The target is a DUF3303 domain-containing protein: MPYLLVNIYFPPHKGQEIGKKTLEVFQKFPEDPSIAKRVLQGAVMRTKNGILSMSVSEIPEGKLEEAIDRTNELLDAFSEIEGVNAEVLTVATLVEAMEMIGLKMPS

The starting antibody Fv, with its heavy chain (HC) and light chain (LC) each numbered sequentially: VH: QVQLVQSGAEVKKPGASVKVSCKASGYTNDTARDHWVRQAPGQGLEWMGRIFLILGTAKYAPRLQDRVTMTRDTSTSTVYMELSSLRSEDTAVYYCARSIFFYLLEYWGQGTTVTVSS VL: DVVMTQSPLSLPVTLGQPASISCKSSQSLVNRNGKNSLHWFQQRPGQSPRRLIYKASNRDSGVPDRFSGSGSGTDFTLKISRVEAEDVGVYYCMQSLELPLTFGQGTRLEIK

This is the structural model for those sequences.
């Protein structure tokens, strides 16, 4: 069952604006565990690229494209804030990672 | 900083197929979608479809869905668009474009000219 | 399908003068976030399209501030405050609210 990682990078002086937008987004995009179940919501750290807000969700089987579509729609709310960058990443299992490089795990 | 580089120009006869490639370099994002947009000579832009890179699943414009196939090769960061049963009206420049945010078409390839003539 | 209608289709403009391009959609382009799913592209002669404006009014990086977008719902406008020679080309609006993605017919901007 894959995990979806959502990273939002922003300049430190944009923190208030990011916080307000996040509250709006939570109301418009309430958690739907049938698509993505929250594991970590908005863990914050300082990086060389500004402040990072990291979120992790567990994705039910067969729901990855739908989860990414919903996540992209959510992130679209932040795209108007200057200096904000966002990325959506998946975590491959060892089996999936081996298949990506053309190798097959023993069954 | 994504760059999309497409394969070279093609000349085809009616009834044939064409397969255009689009290779990404720079930042790669498995959750991105690659789109194909074509432009007939002197005409506007027509969206043909997109492929979701991590799953390899595609959605096509209804007008073309019977003739277009989009695929990807994850090991080379390359997507392909194949258009079958070519007609003269398929003569166009074919662009690949990448969307990292939902359907925003942030990055574009240089275009591939496909000419269909008897 | 969402139909996108641009006007004018041909826009001769004197250097240094303003230009205005209209784009109308057959349905509202407002998404769940209250943002307009409408984008503007420029295609210079012999080049690929380039995004200028996203979500109706947000200028892309590297786009001169003489370009601005406005409008909401079904009616949108791209303005160039002072046309320069490098602005020659075709301008397209595009909706991203639903598939298939659809473009306006294009507006050819020329220096007269």
């Amino acid at each position: 069952m894959p995990y979806l990682l959502v990273n939002i990078y922003f300049p430190p002086h944009k923190g208030q604006e990011i916080g307000k937008k996040t509250l709006e987004v939570f109301q418009k995009f309430p958690e739907d565990p049938s698509i993505a179940k929250r594991v970590l919501q908005g863990a914050v750290m300082r990086t060389k690229n500004g402040i990072l807000s990291m979120s992790v969700s567990e994705i039910p089987e067969g729901k990855l494209e739908e989860a990414i579509d919903r996540t992209n729609e959510l992130l679209d709310a932040f795209s108007e804030i200057e200096g904000v960058n966002a990325e959506v990443l998946t975590v491959a299992t060892l089996v999936e990672a081996m298949e990506m490089i053309g190798l097959k795990m023993p069954s | 900083q994504v760059q999309l580089v497409q394969s070279g120009a093609e000349v085809k006869k009616p009834g044939a197929s064409v397969k255009v490639s689009c290779k990404a370099s720079g930042y790669t994002n498995d959750t991105a979608r690659d789109h194909w947009v074509r432009q007939a000579p002197g005409q506007g832009l027509e969206w043909m479809g997109r492929i979701f890179l991590i799953l390899g699943t595609a959605k096509y414009a209804p007008r073309l869905q019977d003739r277009v196939t989009m695929t990807r090769d994850t090991s080379t960061s390359t997507v392909y668009m194949e258009l079958s049963s070519l007609r003269s009206e398929d003569t166009a420049v074919y662009y690949c474009a990448r969307s990292i945010f939902f359907y925003l078409l942030e990055y574009w390839g240089q275009g591939t000219t496909v000419t269909v003539s008897s | 399908d969402v139909v996108m209608t641009q006007s004018p289709l041909s826009l001769p403009v004197t250097l240094g003068q303003p230009a205005s391009i209209s784009c109308k959609s057959s349905q509202s382009l407002v998404n769940r976030n209250g943002k307009n799913s409408l984008h503007w592209f420029q295609q210079r002669p012999g080049q690929s399209p380039r995004r200028l404006i996203y979500k109706a009014s947000n200028r892309d990086s590297g786009v001169p501030d003489r370009f601005s977008g406005s409008g909401s719902g079904t009616d949108f406008t791209l303005k160039i405050s002072r046309v320069e020679a490098e602005d020659v080309g075709v301008y397209y609006c595009m909706q991203s609210l639903e598939l298939p993605l659809t473009f306006g017919q294009g507006t050819r901007l020329e220096i007269k």

All structures here are predicted, and each effect comes from comparing modelled interfaces rather than from measurement.

We begin with HC R33→Y, LC R32→S and LC K35→S, whose likely effect is weaker predicted binding. Neither this variant nor the start settles convincingly on the target, so contacts cannot say why. The start remains the reference, the best design so far.

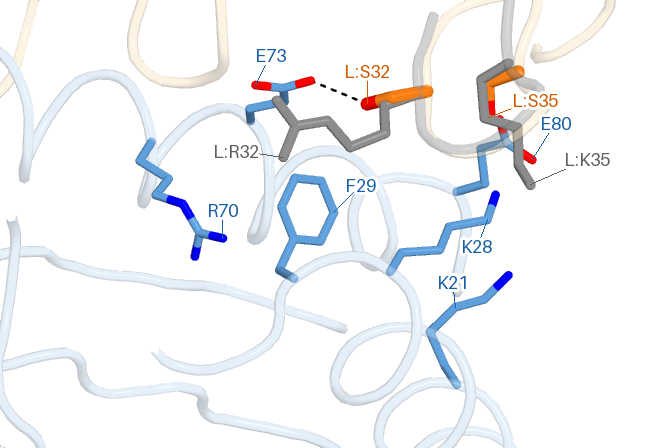
LC R32→S and K35→S near target K28, F29, E73 and E80, with old side chains gray, new ones orange and target residues blue. The close-ups each come from a single predicted structure, whose polar contacts are dashed; a bond that most other predictions lack is treated as absent in the text.

Compared with the reference, the binder carrying HC F101→L and LC K35→H shows a predicted gain in affinity. A defined pose appears: LC H35 hydrogen-bonds to and rests against target D76 and E80, while HC L101 grazes target N72, L75, A86 and V88. Histidine plausibly suits this acidic helix by offering both a donor and a flat ring, though either edit could be responsible. Both are kept.

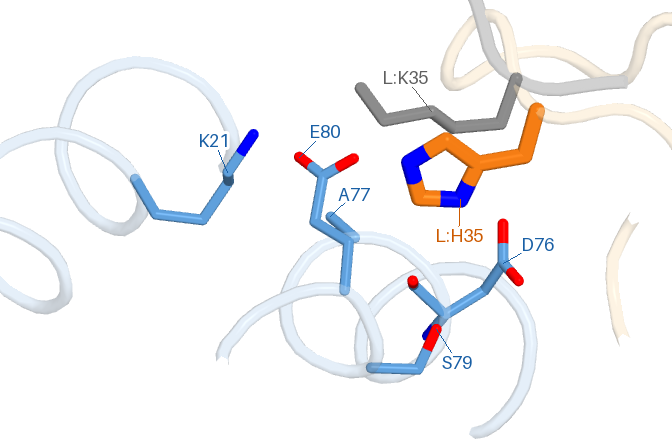
LC K35→H beside target D76, A77, S79 and E80.

With LC R32→Y, N33→Q and K55→H, the modelled interaction is severely undermined. In the reference, LC R32 hydrogen-bonds to the backbone of target K28, LC N33 to target D76 and the E73 backbone, and LC K55 forms a salt bridge with target D76. The variant cannot be placed reliably, perhaps because this polar network depends on reach and charge, and it is dropped.

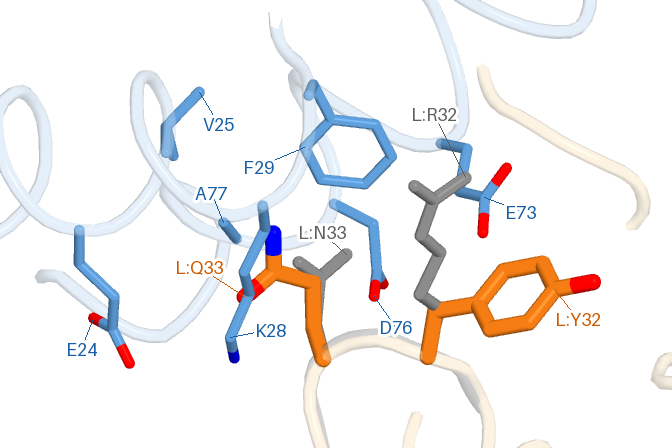
LC N33→Q and R32→Y, overlaid on the reference pose, near target K28, F29, E73 and D76.

The pair HC I54→V and K59→R is predicted to be roughly binding-neutral. Valine covers target L64 and T90 as isoleucine does, so the extra methyl seems dispensable, and neither residue at HC 59 holds a lasting contact. The reference stays.

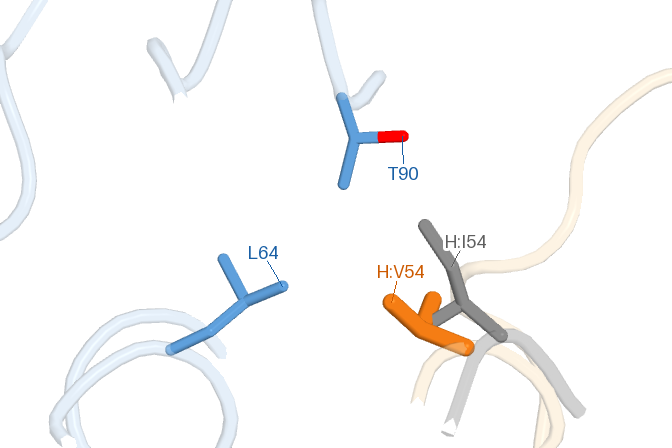
HC I54→V beside target L64 and T90.

The expected effect of HC R33→F, L55→D and K59→R is stronger binding. HC 33 trades salt bridges with target E65 and D69 for packing against E65 and I68. Both acids still find partners, as HC R59 now pairs with E65 and HC R50 with D69. HC F52 and T57 gain packing on target L64 and E65 respectively, while HC D55, like the leucine, only skims them. My reading is that the ring adds nonpolar contact while neighbouring arginines satisfy the charges, but no edit is isolated. All three enter the reference.

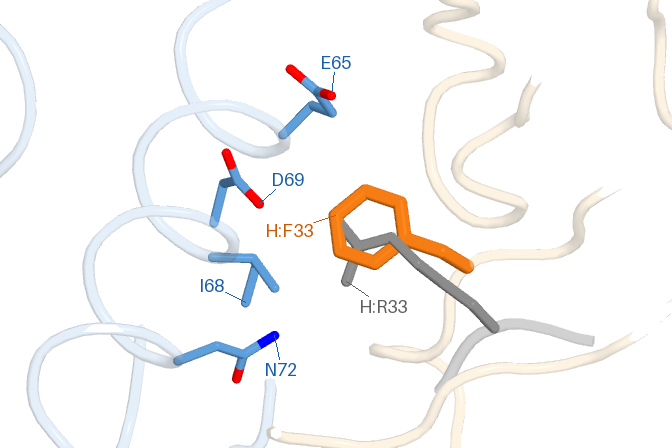
HC R33→F with target E65, I68, D69 and N72.

Against this new reference, the binder carrying HC T57→V and LC R32→E loses predicted affinity. LC R32 forms a salt bridge with target E73 and leans on F29; glutamate retains a backbone hydrogen bond with target K28 but puts a negative charge beside E73, which probably costs. HC V57 also loosens the threonine's contact with target E65, and HC T31 shifts from target I68 and V88 toward T90. Neither edit is kept.

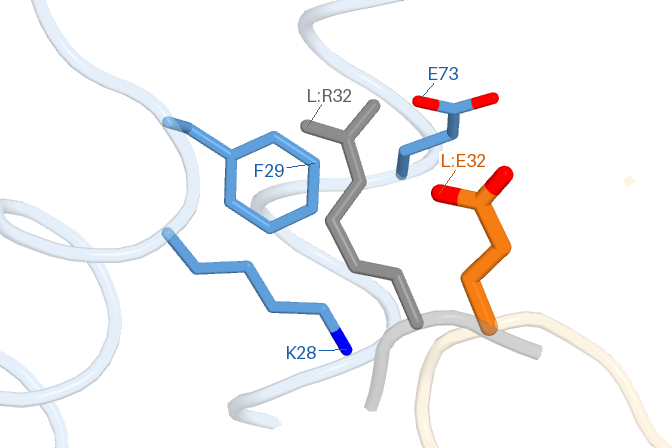
LC R32→E near target K28, F29 and E73.

Owing to HC R50→K, HC F52→K and LC N33→L, the predicted interaction is badly weakened. No dependable pose remains, so we have only the old contacts. HC R50 bridges target E65 and D69, HC F52 covers target L64, E65 and I68, and LC N33 hydrogen-bonds to target D76. Lysine is probably a poor cover for that largely nonpolar patch, and leucine has no side-chain donor. The reference stands.

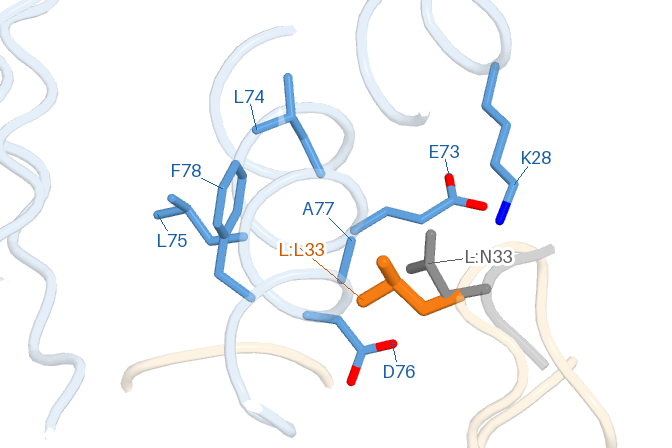
LC N33→L, overlaid on the reference pose, near target E73, D76 and A77.

Together, HC N29→L and I54→H are about neutral for computed binding. HC H54 sits more closely against target L64 and T90, and HC D30 gains a hydrogen bond to T90, but HC L101 loses its packing on target V88. HC L29 merely brushes target V88 and L89. These shifts may cancel, and the edits are set aside.

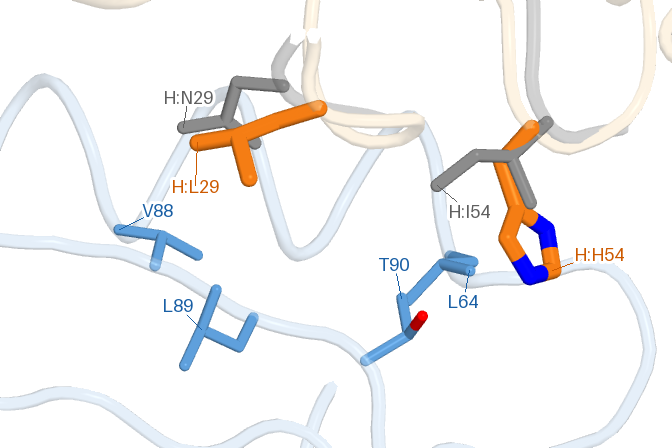
HC I54→H and N29→L with target L64, V88, L89 and T90.

The likely result of HC F33→V, R50→L and R59→K is much weaker predicted binding. All three original residues touch target E65, with HC F33 also reaching I68 and HC R50 reaching D69. Shrinking the ring and removing a positive charge together may dismantle that cluster, though the variant has no trustworthy pose to check. It is discarded.

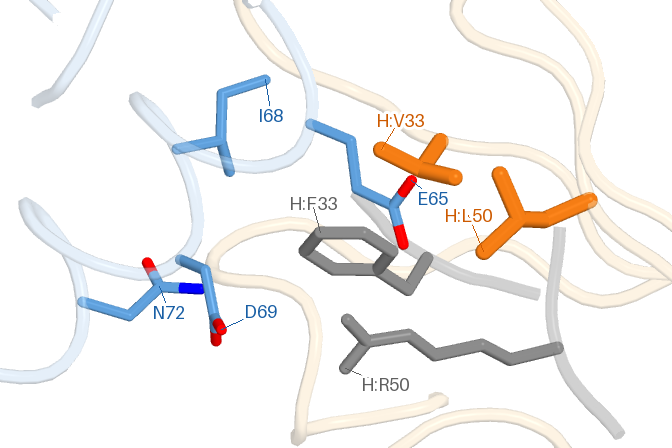
HC F33→V and R50→L facing target E65, I68, D69 and N72.

Relative to the reference, the binder with HC F33→Y and R59→K shows a large loss of modelled affinity. Both edits look conservative, yet the pose becomes uncertain. The added hydroxyl may fit poorly against target E65 and I68, or lysine may fail to reproduce arginine's salt bridge to E65. Lysine at HC 59 allows a pose in the second round, which casts some suspicion on tyrosine, but its neighbours differ there. Neither edit goes forward.

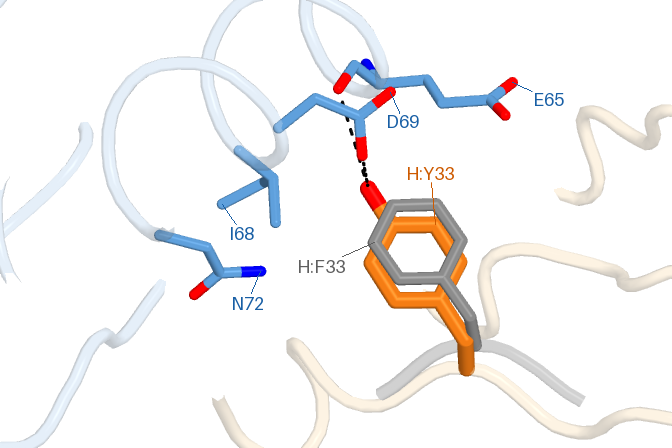
HC F33→Y among target E65, I68, D69 and N72.

With HC I54→L, HC T57→E and LC H35→G, the computed interaction is sharply undermined. Glycine removes the side chain that holds target D76 and E80, and glutamate brings an acid to where HC T57 meets target E65. Either could explain why no clear pose survives, and the lightly engaged HC 54 cannot be judged separately. The reference is unchanged.

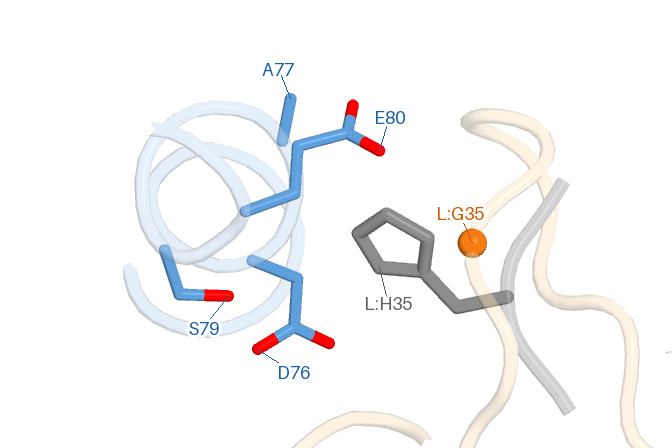
LC H35→G beside target D76, A77, S79 and E80.

The combination of HC F33→Y, HC R50→N and LC R32→H is a heavy loss for predicted binding. It removes the arginines pairing with target E65 and D69 on one side and E73 on the other, while again adding a hydroxyl at HC 33. Lost charge pairing is a reasonable guess, but the model offers no firm placement, and the variant is dropped.

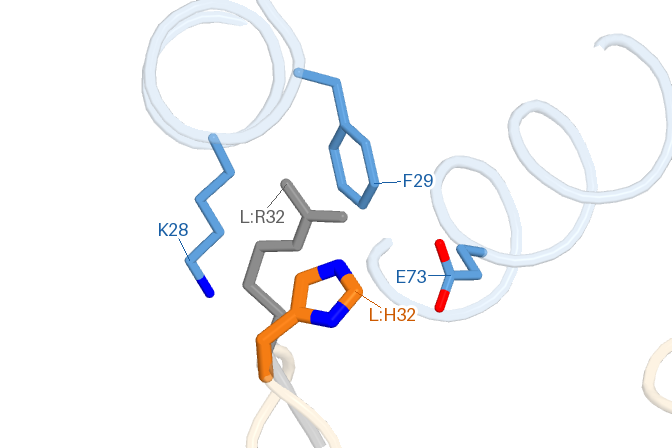
LC R32→H near target K28, F29 and E73.

The expected effect of HC F52→N and LC R32→H is that binding gets far weaker. Again the pose is unresolved. Asparagine is small and polar for the patch around target L64 and I68, and a shorter, mostly neutral histidine is unlikely to keep the salt bridge to target E73. This round cannot apportion the loss, and neither edit is retained.

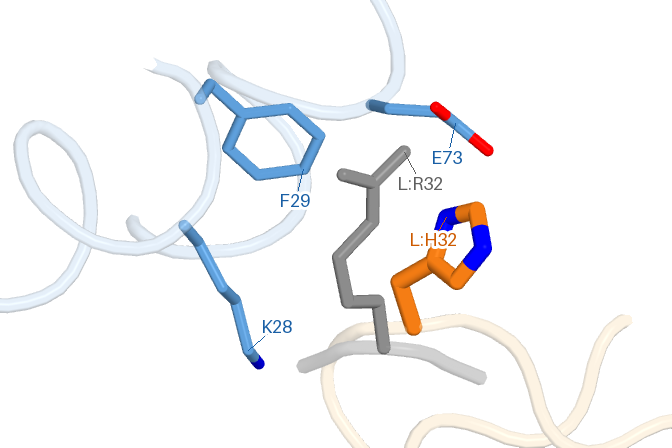
Target K28, F29 and E73 around LC R32→H.

In comparison to the reference, the binder carrying HC F33→I, HC F102→N and LC N31→L shows a steep fall in predicted affinity. HC F102 ordinarily lies across target L75, D76 and S79, and LC N31 hydrogen-bonds to that same D76. Giving up both, along with the HC 33 ring, may be why no convincing pose forms. The reference holds.

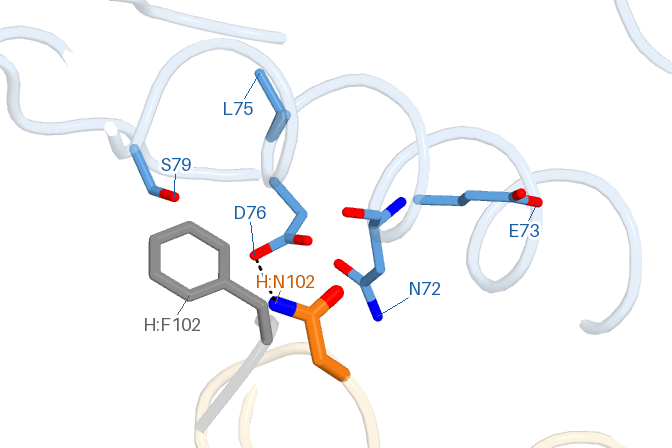
HC F102→N with target N72, L75, D76 and S79.

Through HC F52→L and I54→V, the modelled interaction is reinforced. Leucine keeps the ring's contacts with target L64, E65 and I68, and valine sits snugly on target L64 and T90, which isoleucine only grazes in this reference. HC N29 and D30 gain hydrogen bonds to the target's V88 backbone and T90 respectively, so smaller side chains may let the loops seat closer. Valine brings no evident gain in the fourth round, suggesting that leucine or the changed surroundings matter. Both edits are carried forward.

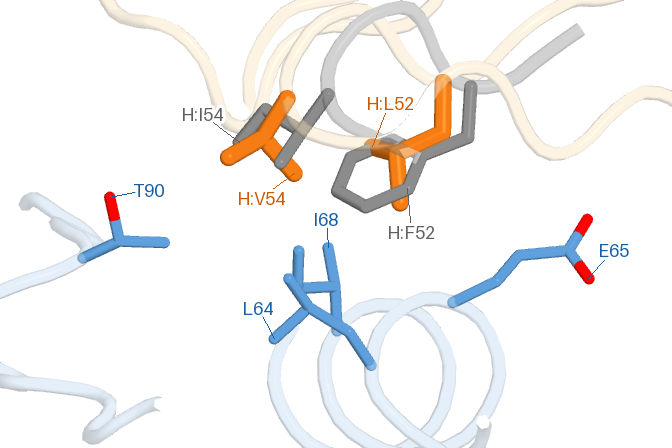
HC F52→L and I54→V against target L64, E65, I68 and T90.

The set HC I100→Q, HC L104→N and LC S37→T is a gain for predicted binding. None of these positions touches the target consistently, before or after, and HC L52 even loses its packing on target L64, so the contacts do not explain the result. All three are kept.

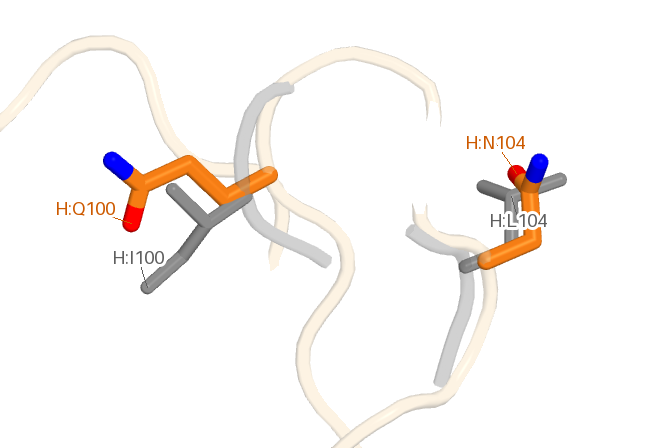
HC I100→Q and L104→N, with no target residue near enough to be drawn.

That round gives the best design overall, confidently placed and predicted to bind far better than the start. It carries HC R33→F, F52→L, I54→V, L55→D, K59→R, I100→Q, F101→L and L104→N, with LC K35→H and S37→T.

Its sequence is: VH: QVQLVQSGAEVKKPGASVKVSCKASGYTNDTAFDHWVRQAPGQGLEWMGRILLVDGTARYAPRLQDRVTMTRDTSTSTVYMELSSLRSEDTAVYYCARSQLFYNLEYWGQGTTVTVSS VL: DVVMTQSPLSLPVTLGQPASISCKSSQSLVNRNGHNTLHWFQQRPGQSPRRLIYKASNRDSGVPDRFSGSGSGTDFTLKISRVEAEDVGVYYCMQSLELPLTFGQGTRLEIK

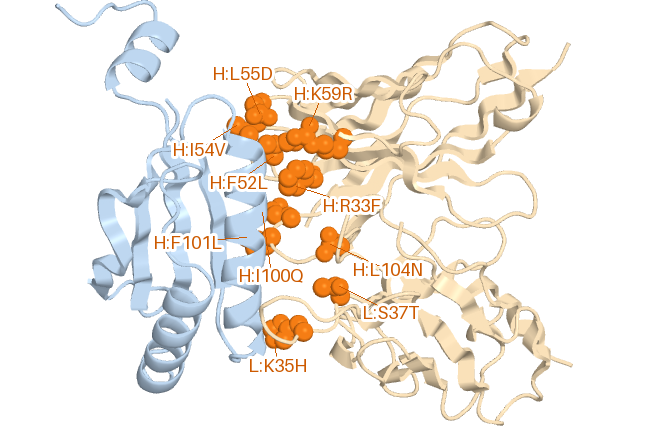
The whole final complex, with the target pale blue, the binder pale orange and side chains that differ from the start as orange spheres.

For this target, the predictions favor positive charges and hydrogen-bond donors along an acidic helical face. HC R50 and R59 serve target E65, with R50 also reaching D69, and LC R32 pairs with target E73. LC N31, N33, H35 and K55 converge on target D76, with H35 also holding E80. Alongside these, the models prefer nonpolar packing: phenylalanine at HC 33 and leucine at HC 52 over target I68, valine at HC 54 on target L64 and T90, leucine at HC 101 on target V88, and phenylalanine at HC 102 across target L75. HC N29 and T31 add hydrogen bonds to the target's strand backbone at V88.

The predictions disfavor acids at LC 32 or HC 57, polar replacements at HC 52 or 102, tyrosine or branched aliphatics at HC 33, and removal of the contacting arginines or light-chain donors. Because every round changes several residues, each preference is an inference from combinations.